# Designing an antibody against a PemK/MazF family toxin

The target is a type II toxin-antitoxin system PemK/MazF family toxin from Verrucomicrobiota.

Target sequence: MKPWDIYTYEFEGAGAHPAVIVSHPDRVAKADWINVLLCTTQRANRPPKETEVRLNGADGLDWETLCRCDALWLVEKSKLKGKRGTVAQVRRRQIVNKINAAMGWKLV

Starting antibody Fv, with each chain numbered sequentially: VH: EVQLVESGGGLVQPGGSLRLSCAASGFTSGYGNANWVRQAPGKGLEWVSWIRNNGSSKYYADSVKGRFTISRDNAKNSLSLQMNSLRDEDTAVYYCARTIVTNSGRGKHVWGQGTTVTVSS VL: DIQMTQSPSSVSASVGDRVTITCRASQGIDDDLAWYQQKPGKAPKFLIYAADILQSGVPSRFSGSGSGTDFTLTISSLQPEDFATYYCLQLWSHPRTFGGGTKVEIK

Structure prediction before any mutation:
Amino acid sequence: MKPWDIYTYEFEGAGAHPAVIVSHPDRVAKADWINVLLCTTQRANRPPKETEVRLNGADGLDWETLCRCDALWLVEKSKLKGKRGTVAQVRRRQIVNKINAAMGWKLV
Amino acid sequence: EVQLVESGGGLVQPGGSLRLSCAASGFTSGYGNANWVRQAPGKGLEWVSWIRNNGSSKYYADSVKGRFTISRDNAKNSLSLQMNSLRDEDTAVYYCARTIVTNSGRGKHVWGQGTTVTVSS
Amino acid sequence: DIQMTQSPSSVSASVGDRVTITCRASQGIDDDLAWYQQKPGKAPKFLIYAADILQSGVPSRFSGSGSGTDFTLTISSLQPEDFATYYCLQLWSHPRTFGGGTKVEIK
């Protein structure tokens, strides 16, 4: 299990969703709780919102999903199940930029 | 439009080996996960094997574990199924089925036309 | 392993009829279900993914529904080109598993 891997997680109140791991490699390796981005339930029939990035077969998925870069969750690592893929290298910068924008971390 | 074409089928004796290949033609922005699916004469579809888009994970049906090996070479965009220790019950049409990425960034599941494997004495 | 129980195994119907096909999963698979159509001597064609999303180019008379364990494929007004065998496939876990198929025949 590494950063940028896509697993399935049962989100309380929302059901099973794809989850993109975004914690530092050391935290993913050592901690019981790690950060993920919630993705849609693979109903990616619409254009992505400004806070979303489309993931698809290039990211190892069997169909599409929208990765919600403003939907940062802290989740129990042991409950991540069913690896679905790994975010393609070329897409990772886009996701990081959208996380930063959603958090307002420009510091100005 | 992407088309998949399987090859490598044929007649083989029990205990023999065959290697199936799946070639893709047509435009795509990328290839995803891949499957082999088979259909025995007059029977339904049976999933055989799956490989992740980067090759990091492979899975097999219990009926073929230890005898079949799925592989891919993404630099050459090739997908293969090595079939060893073939049995009469492996007789089927074998399909490759792959996720592809369209120009819009949407995924699509595409099937080949199939290649026939016949295992008989 | 997830077992997919598809019913009925066959149905005889006339052009214009409404046809409903069901799949039941032996455990929850959320909406990770696809429907395929196969005509004799041909490769399967992809119809529906994520239980209810039609693939581009599939006629609107086809619809899918369900989540969890119970899923349906409906053809609202059967056409001559719809006589075929239909399969569901779960994509939730490995091994991937097909339903047994439903053959739709001319009455």

Every structure described here, and every gain, loss or lack of effect, is computed rather than measured.

## Trial 1

What happens with light Leu33→Arg + Arg96→Leu? Leu33, in CDR-L1, has no stable target contact, while Arg96, in CDR-L3, forms a salt bridge with target Asp62.

Predicted binding is greatly reduced, and the starting design remains the template, the best design so far. The variant cannot be placed reliably on the target. Losing the salt bridge or disturbing CDR-L1 with a new charge could each be responsible.

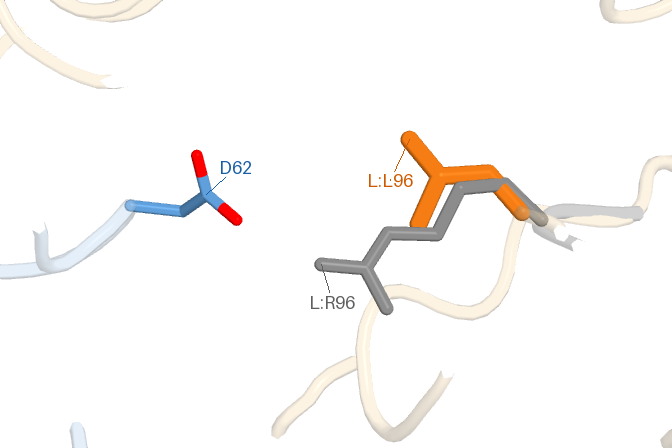
Light Arg96→Leu beside target Asp62, with the old side chain in gray, the new one in orange and the target in blue. These views use one predicted model apiece and draw its polar contacts as dashes; the text counts only contacts that most of the models share.

## Trial 2

Light Asp30, in CDR-L1, only grazes target Ala16. What does Asp30→Tyr do?

Predicted binding is improved, and the change enters the template. The ring rests against target Ala16, and light Trp92 gains contact with target Lys81 and Gly82. A larger, less polar side chain probably covers this surface better.

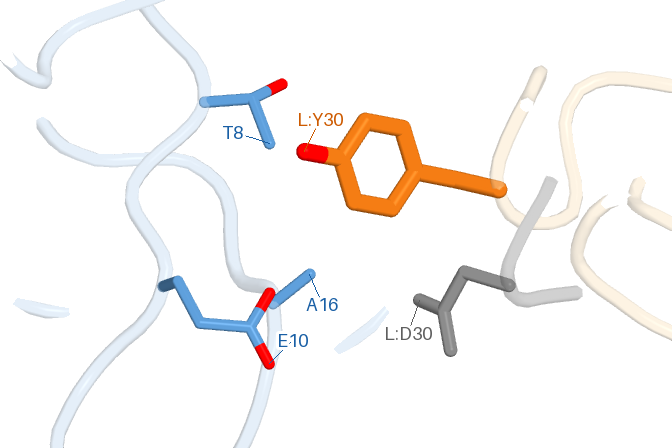
Light Asp30→Tyr with target Thr8, Glu10 and Ala16.

## Trial 3

Light Tyr49, a framework residue, lies against target Trp63. How does Tyr49→Pro fare?

The change is predicted to be tolerated, and the template keeps tyrosine. Proline still touches Trp63, with some contacts shifting elsewhere, so an aromatic ring seems unnecessary here.

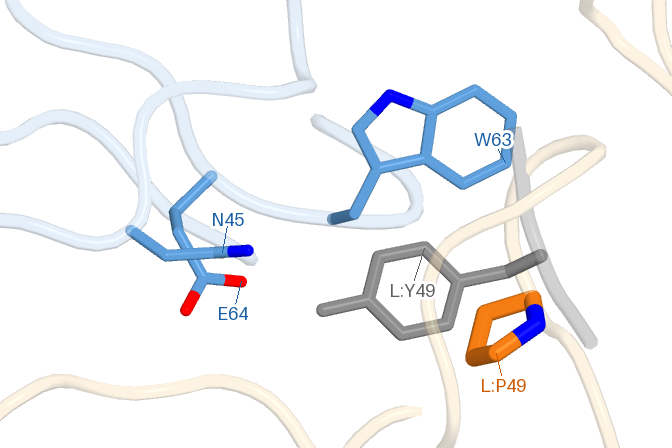
Light Tyr49→Pro with target Asn45, Trp63 and Glu64.

## Trial 4

Light Asp32, in CDR-L1, has a hydrogen bond to target Gln42 and a salt bridge to target Arg84. What follows from Asp32→Tyr?

This is predicted to be advantageous and is carried forward. Tyrosine hydrogen-bonds to target Thr8 and lies against target Trp63 and Arg84, while light Leu91 and Trp92 gain backbone hydrogen bonds to that arginine. Together these appear to outweigh the lost charge pair.

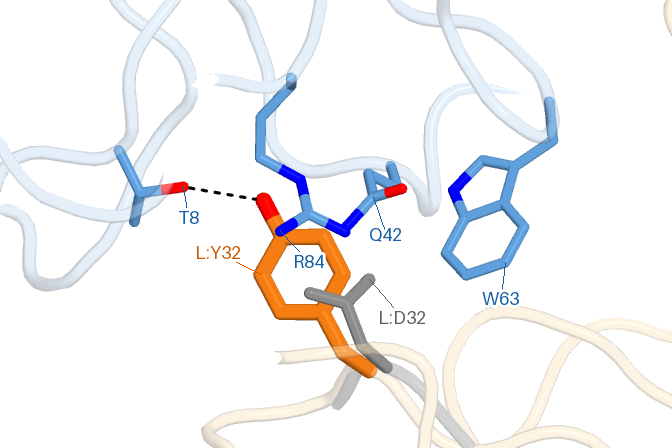
Light Asp32→Tyr with target Thr8, Gln42, Trp63 and Arg84.

## Trial 5

What about heavy Val101→Leu + light Tyr32→Leu? The valine, in CDR-H3, touches target Asn56 and Gly57, and the tyrosine engages target Thr8, Trp63 and Arg84.

Predicted binding is reduced, so the template stands. Heavy Leu101 meets target Gly57 and Ala58. Light Leu32 retains the packing but cannot hydrogen-bond to target Thr8, and the backbone bonds from light Leu91 and Trp92 disappear. These losses are a plausible cause, though neither change is tested alone.

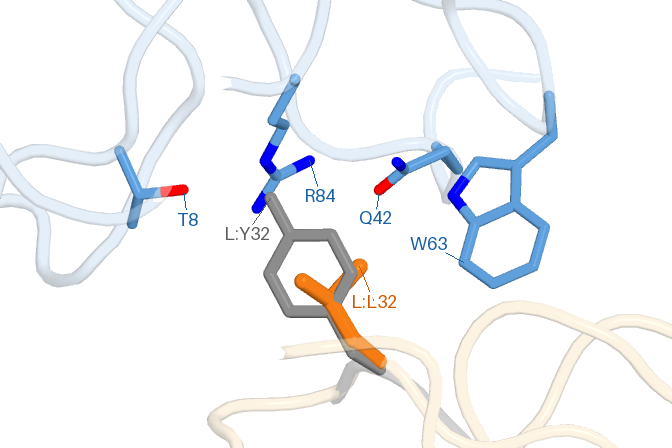
Light Tyr32→Leu with target Thr8, Gln42, Trp63 and Arg84.

## Trial 6

Heavy Ser57, in CDR-H2, makes no lasting target contact, and light Asp31, in CDR-L1, pairs with target Arg43. What comes of heavy Ser57→Glu + light Asp31→Tyr?

Predicted binding is improved, and both changes join the template. Light Tyr31 packs against target Ala16 and Trp63, heavy Glu57 brushes target Lys83, and heavy Arg52 gains a hydrogen bond to the backbone of target Gly60. Added packing or better placement of negative charge may help, but the two changes cannot be separated.

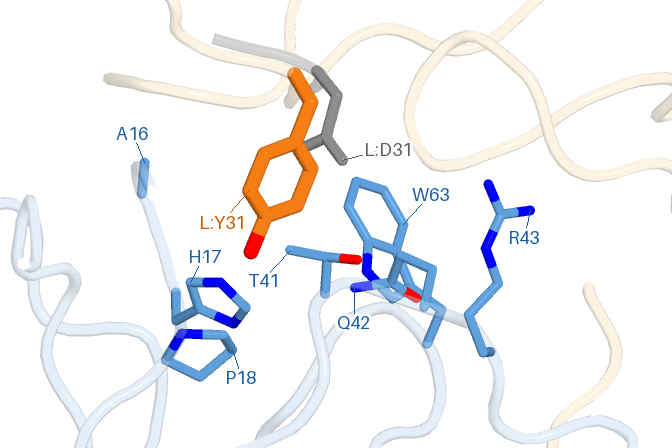
Light Asp31→Tyr with target residues including Ala16, Gln42, Arg43 and Trp63.

## Trial 7

Heavy Gly107, in CDR-H3, makes a backbone hydrogen bond to target Glu64. What is the effect of Gly107→Asp?

The change is predicted to be advantageous and is kept. Aspartate preserves that bond, adds one to the backbone of target Gly57, and packs against target Asn56 and Glu64. These gains apparently outweigh the nearby like charge of Glu64 and a lost hydrogen bond between heavy His109 and target Asp62.

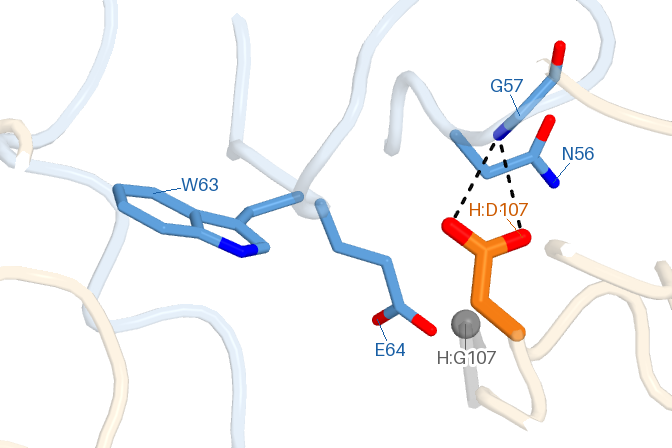
Heavy Gly107→Asp with target Asn56, Gly57, Trp63 and Glu64.

## Trial 8

Light Ala34, in CDR-L1, scarcely reaches target Trp63. How does Ala34→Leu compare?

Predicted binding is unchanged, and alanine stays. Leucine does pack against the tryptophan, but the extra contact brings no evident benefit.

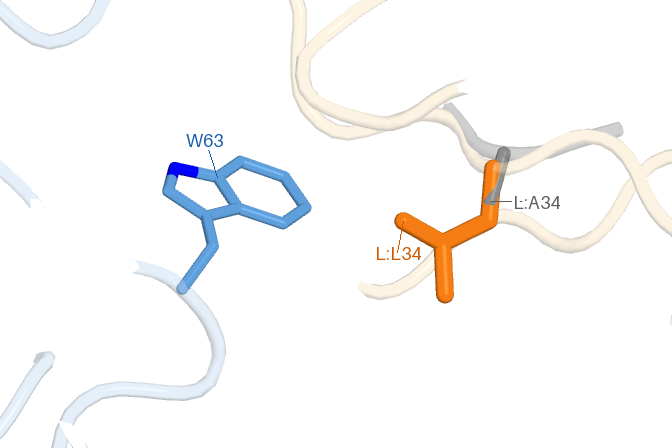
Light Ala34→Leu with target Trp63.

## Trial 9

What results from heavy Val101→Leu + light Tyr30→Phe? The valine now rests on target Gly57 and Ala58, and the tyrosine on target Ala16.

The pair is predicted to be tolerated but is not adopted. Both replacements keep those contacts, and phenylalanine also reaches target Glu10. This suggests that the hydroxyl of light Tyr30 is dispensable, and that light Leu32 is the likelier cause of the drop in trial 5.

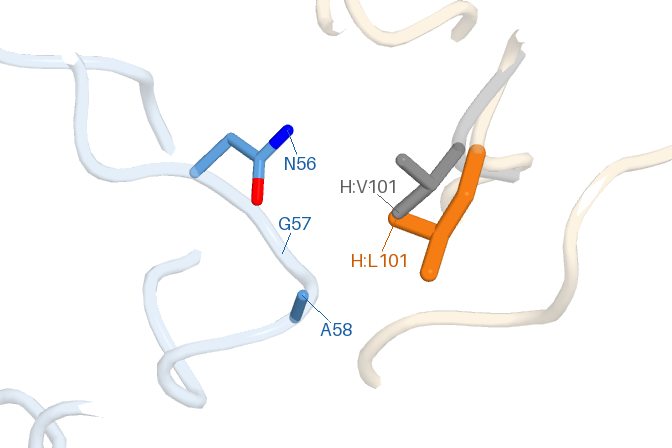
Heavy Val101→Leu with target Asn56, Gly57 and Ala58.

## Trial 10

Heavy Asn53, in CDR-H2, hydrogen-bonds to the backbone of target Gly57 and Ala58 and touches target Gly60, while light Ala34 skims target Trp63. What does heavy Asn53→Leu + light Ala34→Trp do?

It is predicted to be severely damaging, and the template is retained. Light Trp34 contacts target Asp62 and Trp63, but heavy Leu53 has no stable partner. Heavy Asn33 and Arg52 also lose bonds to the target backbone. Leucine's inability to replace the amide's hydrogen bonds, crowding by tryptophan, or both could explain this.

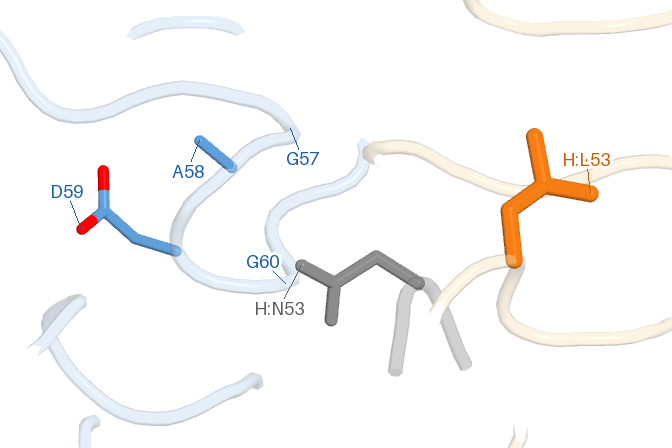
Heavy Asn53→Leu with target Gly57, Ala58, Asp59 and Gly60.

## Trial 11

Heavy Val101 sits against target Gly57 and Ala58. What happens with Val101→Tyr?

Predicted binding is unchanged, so valine remains. Tyrosine touches the same residues, which suggests room for a larger side chain but little reward for one.

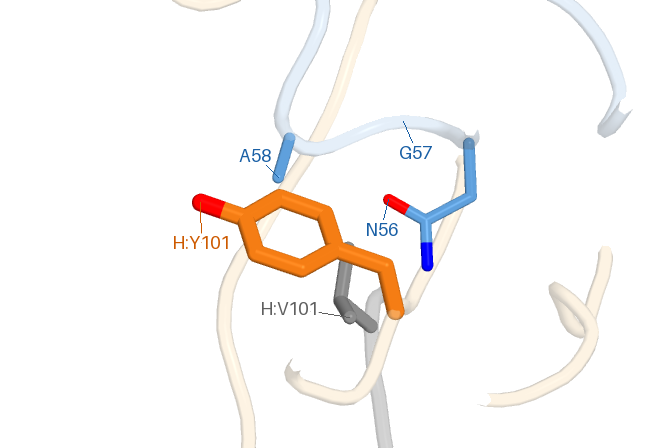
Heavy Val101→Tyr with target Asn56, Gly57 and Ala58.

## Trial 12

Light Ala50, in CDR-L2, contacts target Trp63. How does Ala50→Ser fare?

Serine is predicted to be tolerated, without entering the template. It keeps the contact, probably because it is similarly small, while light Tyr31 trades target Trp63 for Thr41.

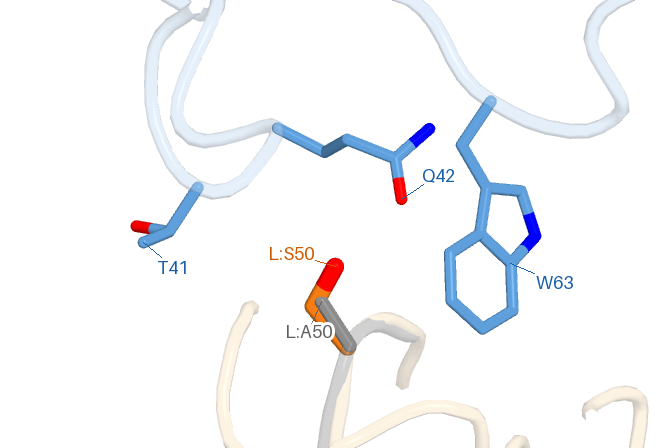
Light Ala50→Ser with target Thr41, Gln42 and Trp63.

## Trial 13

What follows from heavy Arg52→Ala + light Asp52→Thr? The arginine, in CDR-H2, hydrogen-bonds to the backbone of target Gly60 and Arg84. The aspartate, in CDR-L2, forms a salt bridge with target Arg43.

Predicted binding is unchanged, as is the template. Alanine makes no consistent contact, and threonine hydrogen-bonds to target Gln42 instead. The contacts do not readily explain why these losses cost so little.

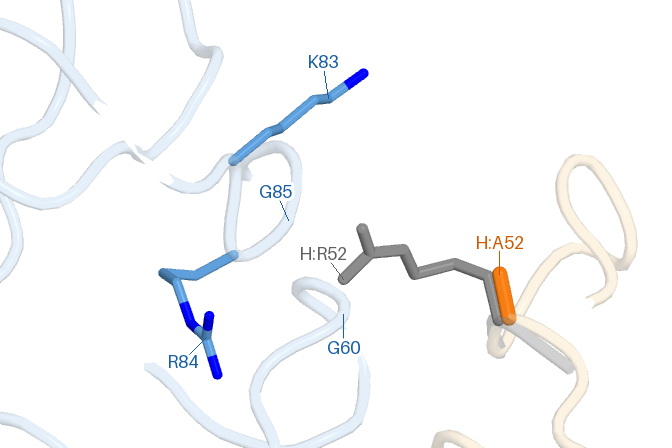
Heavy Arg52→Ala with target Gly60, Lys83, Arg84 and Gly85.

## Trial 14

Light Tyr31 packs against target Ala16, Gln42 and Trp63 and hydrogen-bonds to the glutamine. What does Tyr31→Arg do?

The change is predicted to be tolerated, though tyrosine stays. Arginine only brushes target Gln42 and Trp63, while heavy Val101 gains contact with target Asn56 and heavy His109 with target Trp63. The gain in trial 6 may therefore not depend on the ring itself.

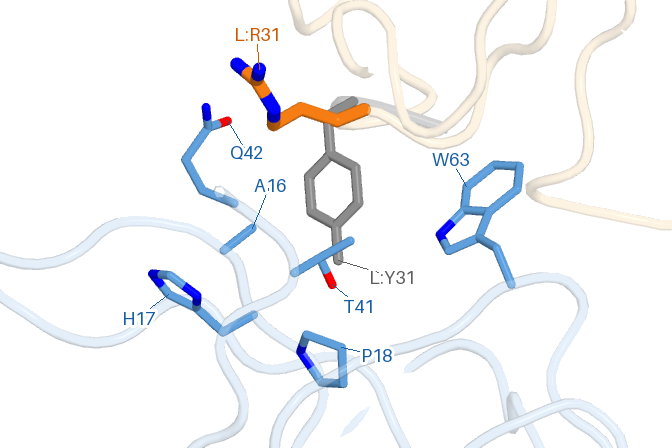
Light Tyr31→Arg with target residues including Ala16, Gln42 and Trp63.

## Trial 15

In CDR-L3, light Leu91 touches target Asp62 and Trp63 and makes a backbone bond to target Arg84, while light Arg96 pairs with that aspartate. What about light Leu91→Ile + Arg96→Lys?

Predicted binding is unchanged, and neither is carried forward. Isoleucine reproduces the contacts and lysine keeps the salt bridge, so conserving the chemistry seems sufficient.

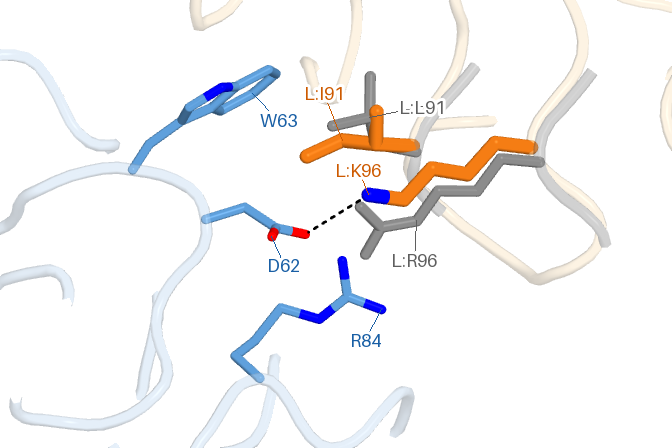
Light Leu91→Ile + Arg96→Lys with target Asp62, Trp63 and Arg84.

## Trial 16

Light Tyr49 rests on target Trp63. How does Tyr49→Trp compare?

Tryptophan is predicted to be tolerated, and the template stands. Like tyrosine and proline, it contacts Trp63, suggesting that this position accepts varied shapes.

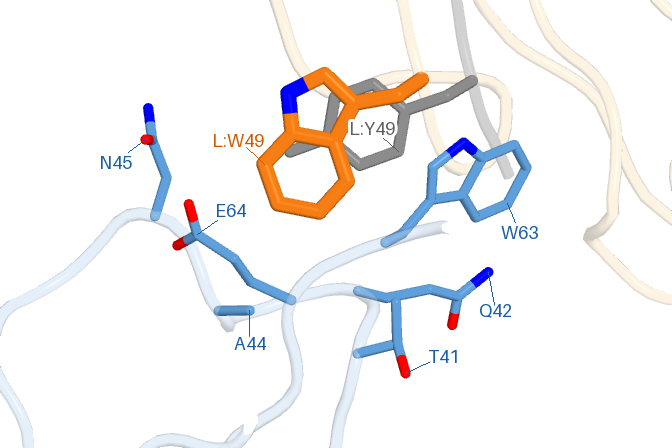
Light Tyr49→Trp with target residues including Asn45, Trp63 and Glu64.

## The resulting design

The best design is the template from trial 7, with predicted binding greatly improved over the start. It carries heavy Ser57→Glu + Gly107→Asp and light Asp30→Tyr + Asp31→Tyr + Asp32→Tyr.

Final sequence: VH: EVQLVESGGGLVQPGGSLRLSCAASGFTSGYGNANWVRQAPGKGLEWVSWIRNNGSEKYYADSVKGRFTISRDNAKNSLSLQMNSLRDEDTAVYYCARTIVTNSGRDKHVWGQGTTVTVSS VL: DIQMTQSPSSVSASVGDRVTITCRASQGIYYYLAWYQQKPGKAPKFLIYAADILQSGVPSRFSGSGSGTDFTLTISSLQPEDFATYYCLQLWSHPRTFGGGTKVEIK

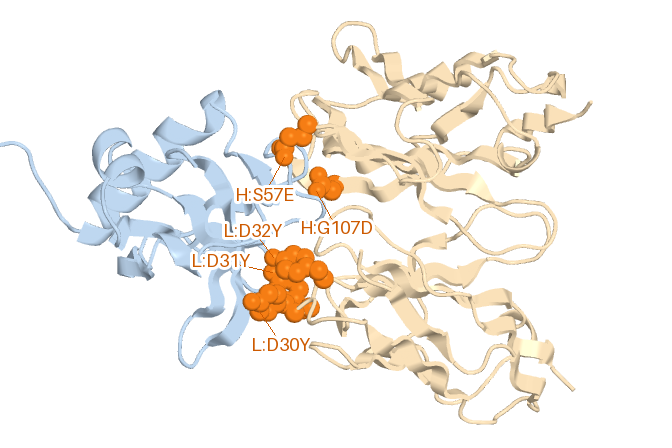
The final complex, with the target pale blue, the antibody pale orange and side chains that differ from the start as orange spheres.

## What the predictions favor

On the light chain, the predictions favor replacing the acidic run in CDR-L1. Position 30 suits an aromatic ring against target Ala16, and position 32 a tyrosine that both packs on target Arg84 and hydrogen-bonds to target Thr8. Position 31 accepts tyrosine or arginine. Light 49, 50 and 91 surround target Trp63 and allow some variation, while either arginine or lysine at light 96 pairs with target Asp62.

On the heavy chain, they favor polar side chains that bond to the backbone of the target's Gly57 to Gly60 stretch, notably Asp107 and probably Asn53. Heavy Asn33 and Arg106 also engage the target, at Asp62 and Glu64, but are never varied.

Extra bulk at heavy 101 or light 49, or leucine at light 34, brings no predicted gain. The changes to avoid are known only from pairs: leucine at heavy 53 with tryptophan at light 34, arginine at light 33 with loss of the positive charge at light 96, and probably leucine at light 32.